Mutating a minibinder against a Chloroflexota NUDIX hydrolase

The target is a NUDIX hydrolase from Chloroflexota, with the sequence: MKPPVNFCQVCGHAMIDQWTFGKQRRICPACGFVHFEDPKVAAVTLVEDQRRILLVRRRMNPGRGLWSLPGGFVDYGEDPREAAVREVLEETGLIVQLTGLIDILGGAQQTGNATIVITYSATVVSGAAAPQDDTDAILWYSAVDSLPDLAFESTHALLTRWIEDQRHST

The starting binder, a 72-residue minibinder, has the sequence: MDLSDMTPKELLDYFKSELEKQGYDLVSGYPYEDDDFAQYIFLNDDYAALLFIRRNFDGKFDYKLRLEPLNR

Co-folded model of the target and the binder:
Amino acid sequence: MKPPVNFCQVCGHAMIDQWTFGKQRRICPACGFVHFEDPKVAAVTLVEDQRRILLVRRRMNPGRGLWSLPGGFVDYGEDPREAAVREVLEETGLIVQLTGLIDILGGAQQTGNATIVITYSATVVSGAAAPQDDTDAILWYSAVDSLPDLAFESTHALLTRWIEDQRHST
Amino acid sequence: MDLSDMTPKELLDYFKSELEKQGYDLVSGYPYEDDDFAQYIFLNDDYAALLFIRRNFDGKFDYKLRLEPLNR
Repeated sequence: MKPPVNFCQVCGHAMIDQWTFGKQRRICPACGFVHFEDPKVAAVTLVEDQRRILLVRRRMNPGRGLWSLPGGFVDYGEDPREAAVREVLEETGLIVQLTGLIDILGGAQQTGNATIVITYSATVVSGAAAPQDDTDAILWYSAVDSLPDLAFESTHALLTRWIEDQRHST
Repeated sequence: MDLSDMTPKELLDYFKSELEKQGYDLVSGYPYEDDDFAQYIFLNDDYAALLFIRRNFDGKFDYKLRLEPLNR
């Protein structure tokens, strides 16, 4: 939950609660500014190579020291598919080719601070994975291994499904 | 023809021609959503060139080209 918006970002006057545009919102009685809460969007990527998937260990909260899929926020003006490729490169040094959209997740079970998470699949084109940026370790996870400690419920759900799929294709 | 009026095929052909002059080869391309989005990857000895093509709101196609040094 974000902190309450107490003062108008336009004119500095104290905000009030008022029914506006279909619900109770924070508005400025002096200048008419209305606070709308925008969702944060993240893109994450299931990178598969030789029947293993790439996991990264988080250097920062939320989930510091725990494992997740490579990913991060989609920047303003950025396509989420571009963001998926960029985040893999920034965190691991890998250049990947997207192969599909896996899922779009919203609601209460999000990854970190994002309220919308878009999950892509990809394969490796170039590079050898090494931890960079906000990542302090990497792991090529195989379905026959025990799961490491995962940062997010969404990551656990996705990996469980992937593991089941590997059993059917083996 | 202005780049802003090109189809995804024409944009690919244009960038492929320009990048080949700089020693790049096309090594991967997966348009996994028909003509709405495409990603192409070119390599030379020193760099990867990542070409993204997508349909924008006016129905034309935008592109982005990102050059990344290879870590070899």

Every structure here is a computed model of target and binder, and every binding outcome is a prediction rather than a measurement.

1. The first candidate makes the mutation Y32->F in the binder's first strand, where Y32 has no lasting contact with the target. Is it predicted to bind better than its parent sequence, the starting binder? Yes, and it becomes the new parent sequence. F32 rests against target R81, L98 and G100. Binder E33 also reaches target R81, while binder Y30 and Q39 gain hydrogen bonds at target T99 and Q97. Removing the hydroxyl probably lets the ring settle into a patch that offers mostly nonpolar surface.

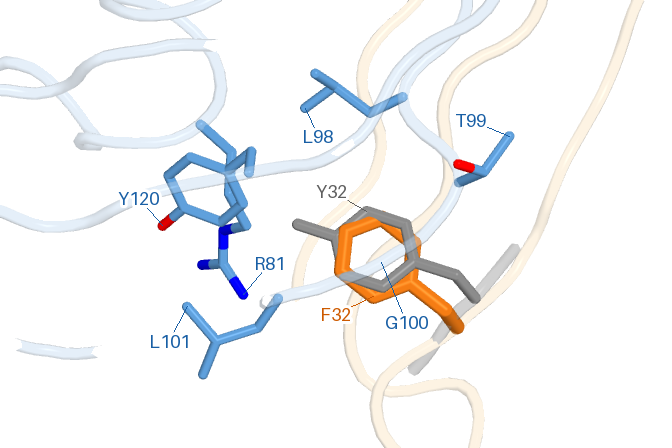
Y32->F is shown with target R81, L98, G100 and their neighbors, with the old side chain in gray, the new one in orange and target residues in blue. Dashes in these pictures mark polar contacts in a single prediction; the discussion ignores those that don't recur across predictions.

2. Consider F37->W in the binder's second strand, where F37 lies against target R81: better, worse or equivalent? The prediction is a worse binder, so F37 stays. W37 touches target R81 and L98, but binder F32 loses both, and binder Y30 loses its hydrogen bond to target T99. The larger ring seems to compete with F32 for the same space.

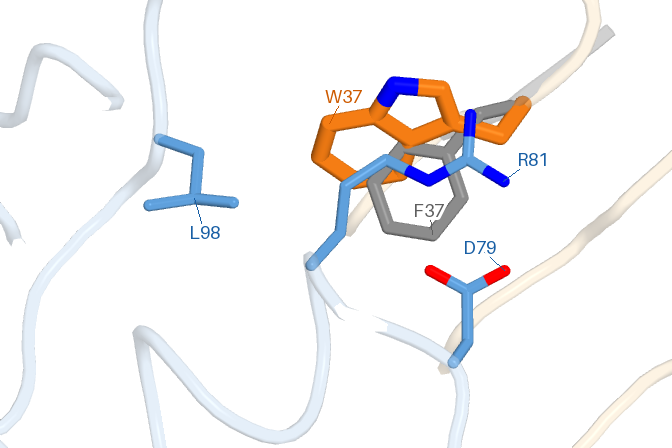
F37->W is shown with target D79, R81 and L98.

3. This candidate combines Q39->L, I41->A and L43->K in the second strand. Binder Q39 hydrogen-bonds to target Q97 and the backbone of V96 and L98, I41 covers target I95, Q97 and V125, and L43 meets target S126. What is the likely effect? A large predicted loss in binding, and the parent sequence stands. The model finds no reliable placement for the binder. Leucine cannot make glutamine's side-chain hydrogen bonds and alanine covers less surface than isoleucine, but no single mutation can be blamed.

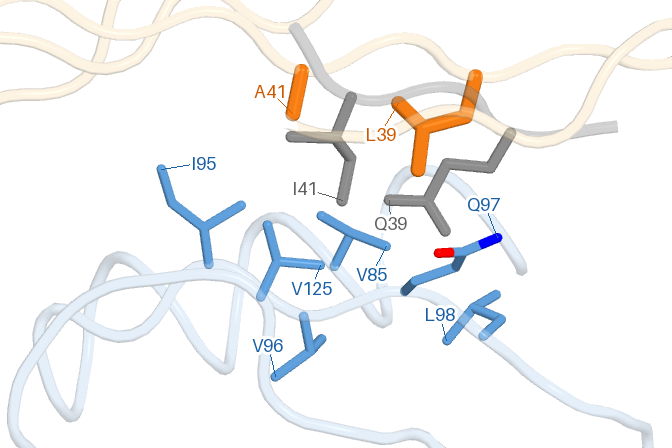
Q39->L and I41->A are shown with target I95, V96, Q97, L98 and V125.

4. Do I41->F, A48->K and E68->Y improve on the parent sequence, where binder I41 touches target I95, Q97 and V125, A48 in the third strand touches I95, and E68 in the fourth touches L89? No, this is predicted to be a far poorer binder and is dropped. The binder shifts: F41 meets target I95 and S126, K48 hydrogen-bonds to the backbone of G93, and Y68 touches L89 and bonds to E90. Binder S28 and G29 lose their hydrogen bonds to target Q97. The added bulk may push the binder's sheet out of position.

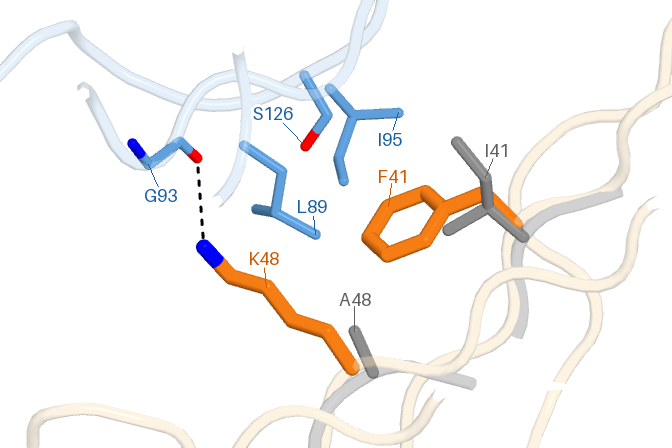
I41->F and A48->K are shown with target L89, G93, I95 and S126, with the old binder laid over the new pose.

5. Evaluate L12->F, at a position in the binder's helix that makes no regular target contact: better, worse or equivalent? Worse, by the prediction, so L12 remains. F12 does not reach the target either, yet contacts from binder E33, Q39 and L43 disappear. A larger side chain might disturb the binder's own packing, though the contacts do not establish a cause.

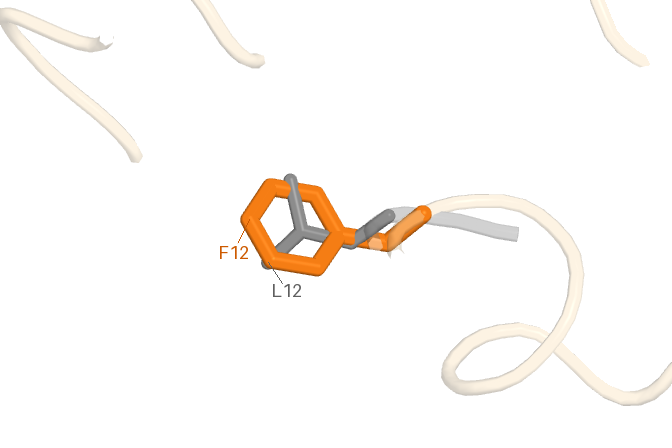
The binder's L12->F mutation is shown in close-up.

6. Next come Q22->E in the helix, L50->I in the third strand and Y63->H in the fourth. Of the original residues, only L50 approaches the target, grazing V85 and I95. What should this do to binding? A gain is predicted, and all three mutations join the parent sequence. I50 grazes the same residues, while E22 and H63 stay clear of the target. The contacts do not explain the gain, and the credit cannot be divided.

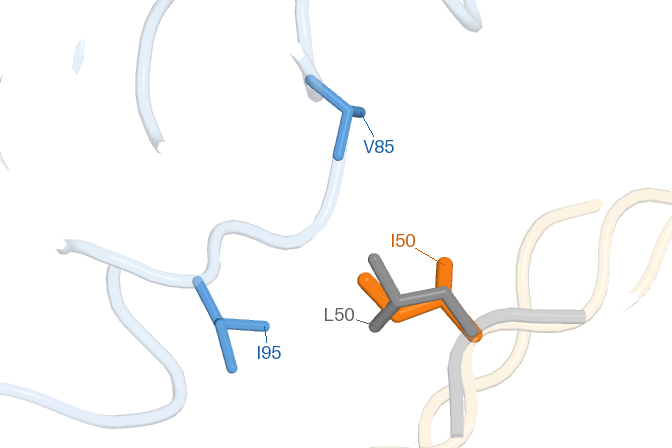
L50->I is shown with target V85 and I95.

7. Binder Y30, in the first strand, lies over target Q97 and T99 and hydrogen-bonds to the T99 backbone. Does Y30->L make a better binder? No, the prediction is a poorer one, and Y30 is kept. L30 holds no contact with the target, and binder F32 loses target R81, L98 and G100. Tyrosine appears to hold this end of the strand in place, supporting F32 as well.

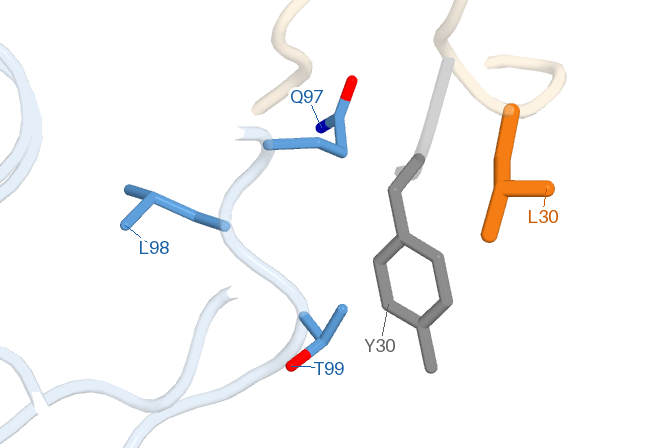
Y30->L is shown with target Q97, L98 and T99.

8. Take S28->A, E68->Q and L70->K together. Binder S28, in the first strand, hydrogen-bonds to target Q97 and touches V125, E68 touches target L89, and loop residue L70 brushes target I95 and S126. Is the candidate better, worse or equivalent? It is predicted to be much worse and is set aside. A28 still touches Q97 but has no hydroxyl to bond with it, and binder G29 loses its backbone bond there too. Q68 keeps L89, and K70 brushes only S126. The weakened bonding around target Q97 is a plausible cause, though it is not isolated.

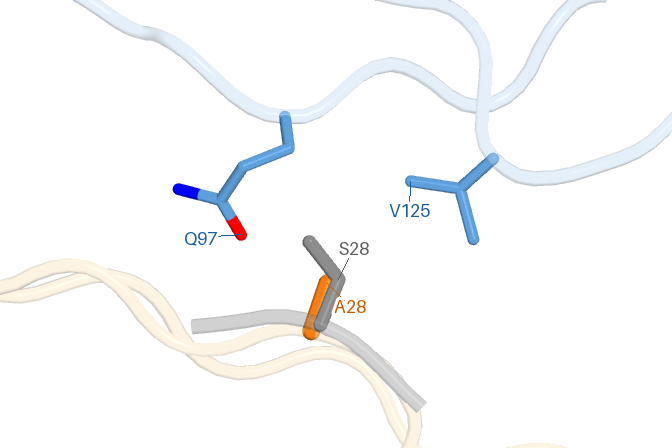
S28->A is shown with target Q97 and V125.

9. What is the likely effect of Y30->R, I41->L and L70->E, given that binder Y30 engages target Q97 and T99, I41 covers I95, Q97 and V125, and L70 skims I95 and S126? The models predict a large loss, so the parent sequence is unchanged. R30 touches T99 without the hydrogen bond, L41 keeps isoleucine's partners, and E70 skims only S126. Binder D35 gains a backbone bond to target R81, but F32 loses its patch. The echo of Y30->L suggests that removing the tyrosine contributes.

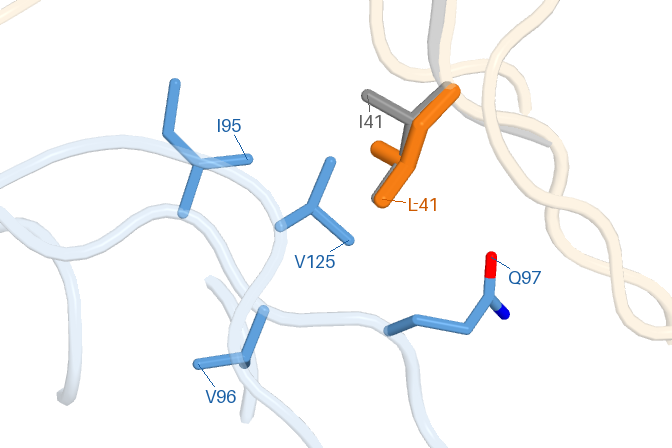
I41->L is shown with target I95, V96, Q97 and V125.

10. Binder F32 sits against target R81, L98 and G100. Is the F32->N candidate a better binder? No, it is predicted to be poorer, and F32 stays. N32 makes no lasting contact, and binder E33 loses its salt bridge to target R81. Binder Y30 and F37 pick up target L98, apparently without compensating. A small polar side chain is probably a poor substitute for the ring.

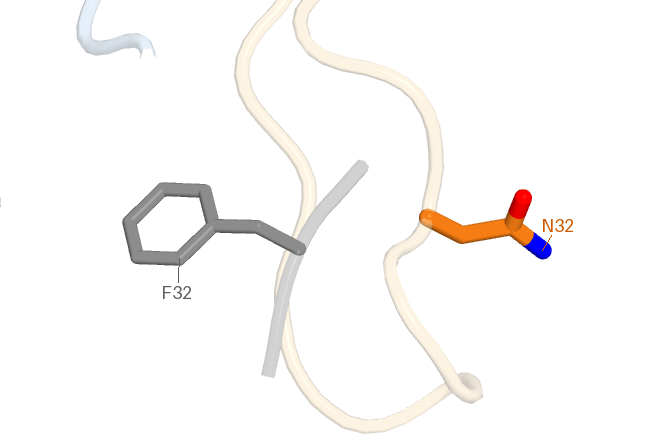
F32->N is shown with the old binder laid over the new pose.

11. Evaluate F32->R, F37->Y and R72->E, where binder F32 touches target R81, L98 and G100, F37 touches R81, and the terminal R72 is free of the target: better, worse or equivalent? The computed result is worse, and none is kept. Y37 still meets R81 and E72 remains free, but R32 leaves the patch and binder E33 loses its salt bridge. Arginine may be unwelcome beside target R81, although the other mutations could contribute.

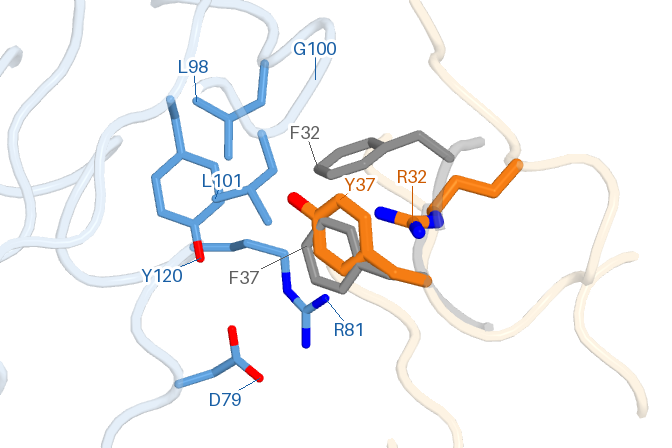
F32->R and F37->Y are shown with target R81, L98, G100 and their neighbors.

12. What is likely to follow from L43->Y, where binder L43 in the second strand touches target S126? A predicted loss in binding, so leucine stays. Y43 keeps that contact and adds a hydrogen bond to S126. The contacts leave the loss unexplained, a reminder that an extra hydrogen bond need not help.

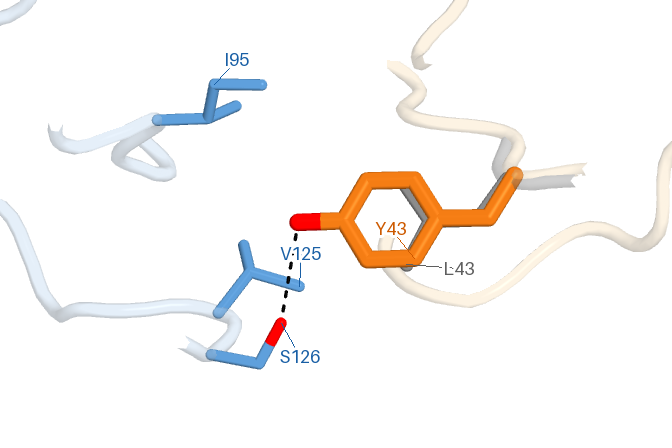
L43->Y is shown with target I95, V125 and S126.

13. Binder R54, in the third strand, forms a salt bridge with target D79 but sits near the like charge of target R81. Does R54->Y improve the binder? No, it is expected to bind more poorly, and R54 is retained. Y54 touches and hydrogen-bonds to target E82, but the D79 bridge is gone, as is the one between binder E33 and target R81. Those charge pairs seem to outweigh any relief from repulsion.

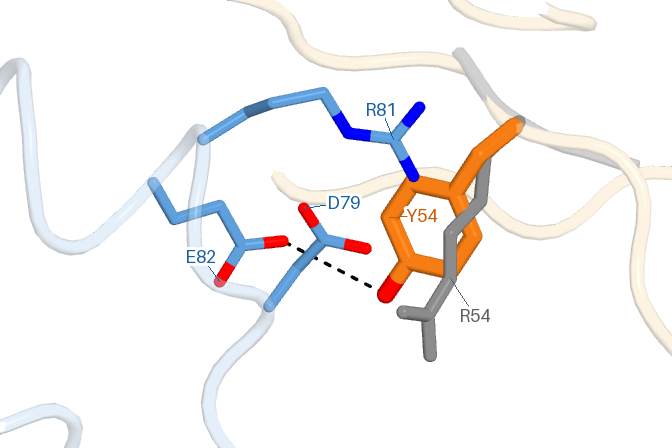
R54->Y is shown with target D79, R81 and E82.

14. Consider F32->Y, which restores the hydroxyl to the ring lying against target R81, L98 and G100: better, worse or equivalent? The prediction is worse, so phenylalanine remains. Y32 fails to hold the patch, binder E33 loses target R81 and binder Y30 loses target Q97, although F37 gains L98. This mirrors the first candidate and supports the inference that the site prefers a wholly nonpolar ring.

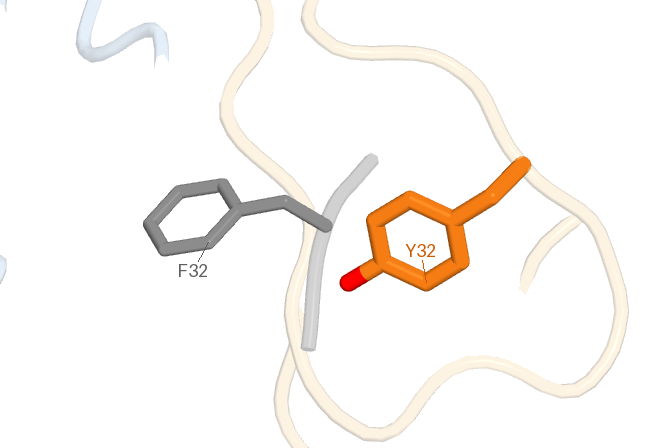
F32->Y is shown with the old binder laid over the new pose.

15. Binder F37 touches target R81, Q39 hydrogen-bonds along target V96 to L98, and L70 lightly meets target I95 and S126. What is the likely effect of F37->L, Q39->V and L70->F? A large predicted loss, and the parent sequence stands. No dependable pose emerges. Both candidates that replace Q39 with a nonpolar residue end this way, which points to its hydrogen bonds, though neither changes it alone.

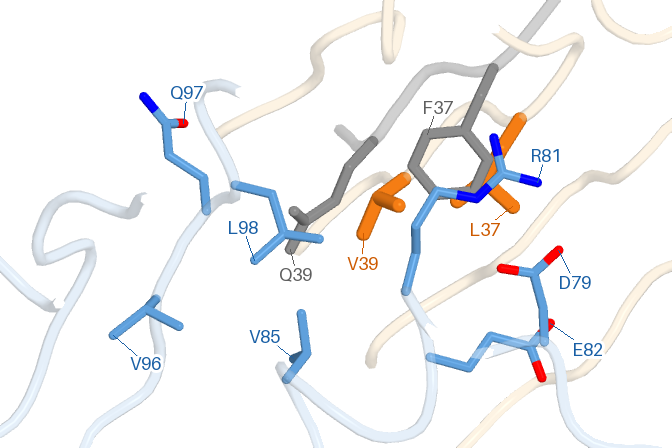
Q39->V and F37->L are shown with target R81, V96, Q97, L98 and nearby residues.

The best design is candidate 6, which carries Y32->F, Q22->E, L50->I and Y63->H. It has a confidently modeled interface and is predicted to bind far better than the starting binder.

Its sequence is: MDLSDMTPKELLDYFKSELEKEGYDLVSGYPFEDDDFAQYIFLNDDYAAILFIRRNFDGKFDHKLRLEPLNR

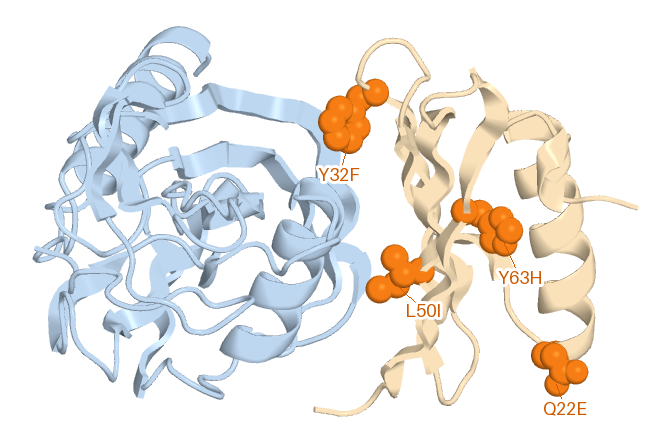
The final complex is shown with the target in pale blue, the binder in pale orange and the side chains that differ from the start as orange spheres.

Against this target, the predictions favor a binder sheet that hydrogen-bonds along the target strand from V96 to T99. Binder S28, the G29 backbone, Y30 and Q39 supply those bonds, so serine, tyrosine and glutamine are worth keeping. The clearest preference is for phenylalanine at binder position 32, against target R81, L98 and G100, with phenylalanine rather than tryptophan beside it at 37.

The favored design also covers target I95, V125 and S126 with modest nonpolar side chains at binder positions 41, 43 and 48, and sets binder F52 against target E82 and V85. Binder E33, R54 and K64 pair with the opposite charges of target R81, D79 and E82, although F52, E33 and K64 are never mutated here. The predictions argue against polar groups at binder position 32, larger side chains at 12, 37 or 43, and trading established hydrogen bonds or salt bridges for new contacts.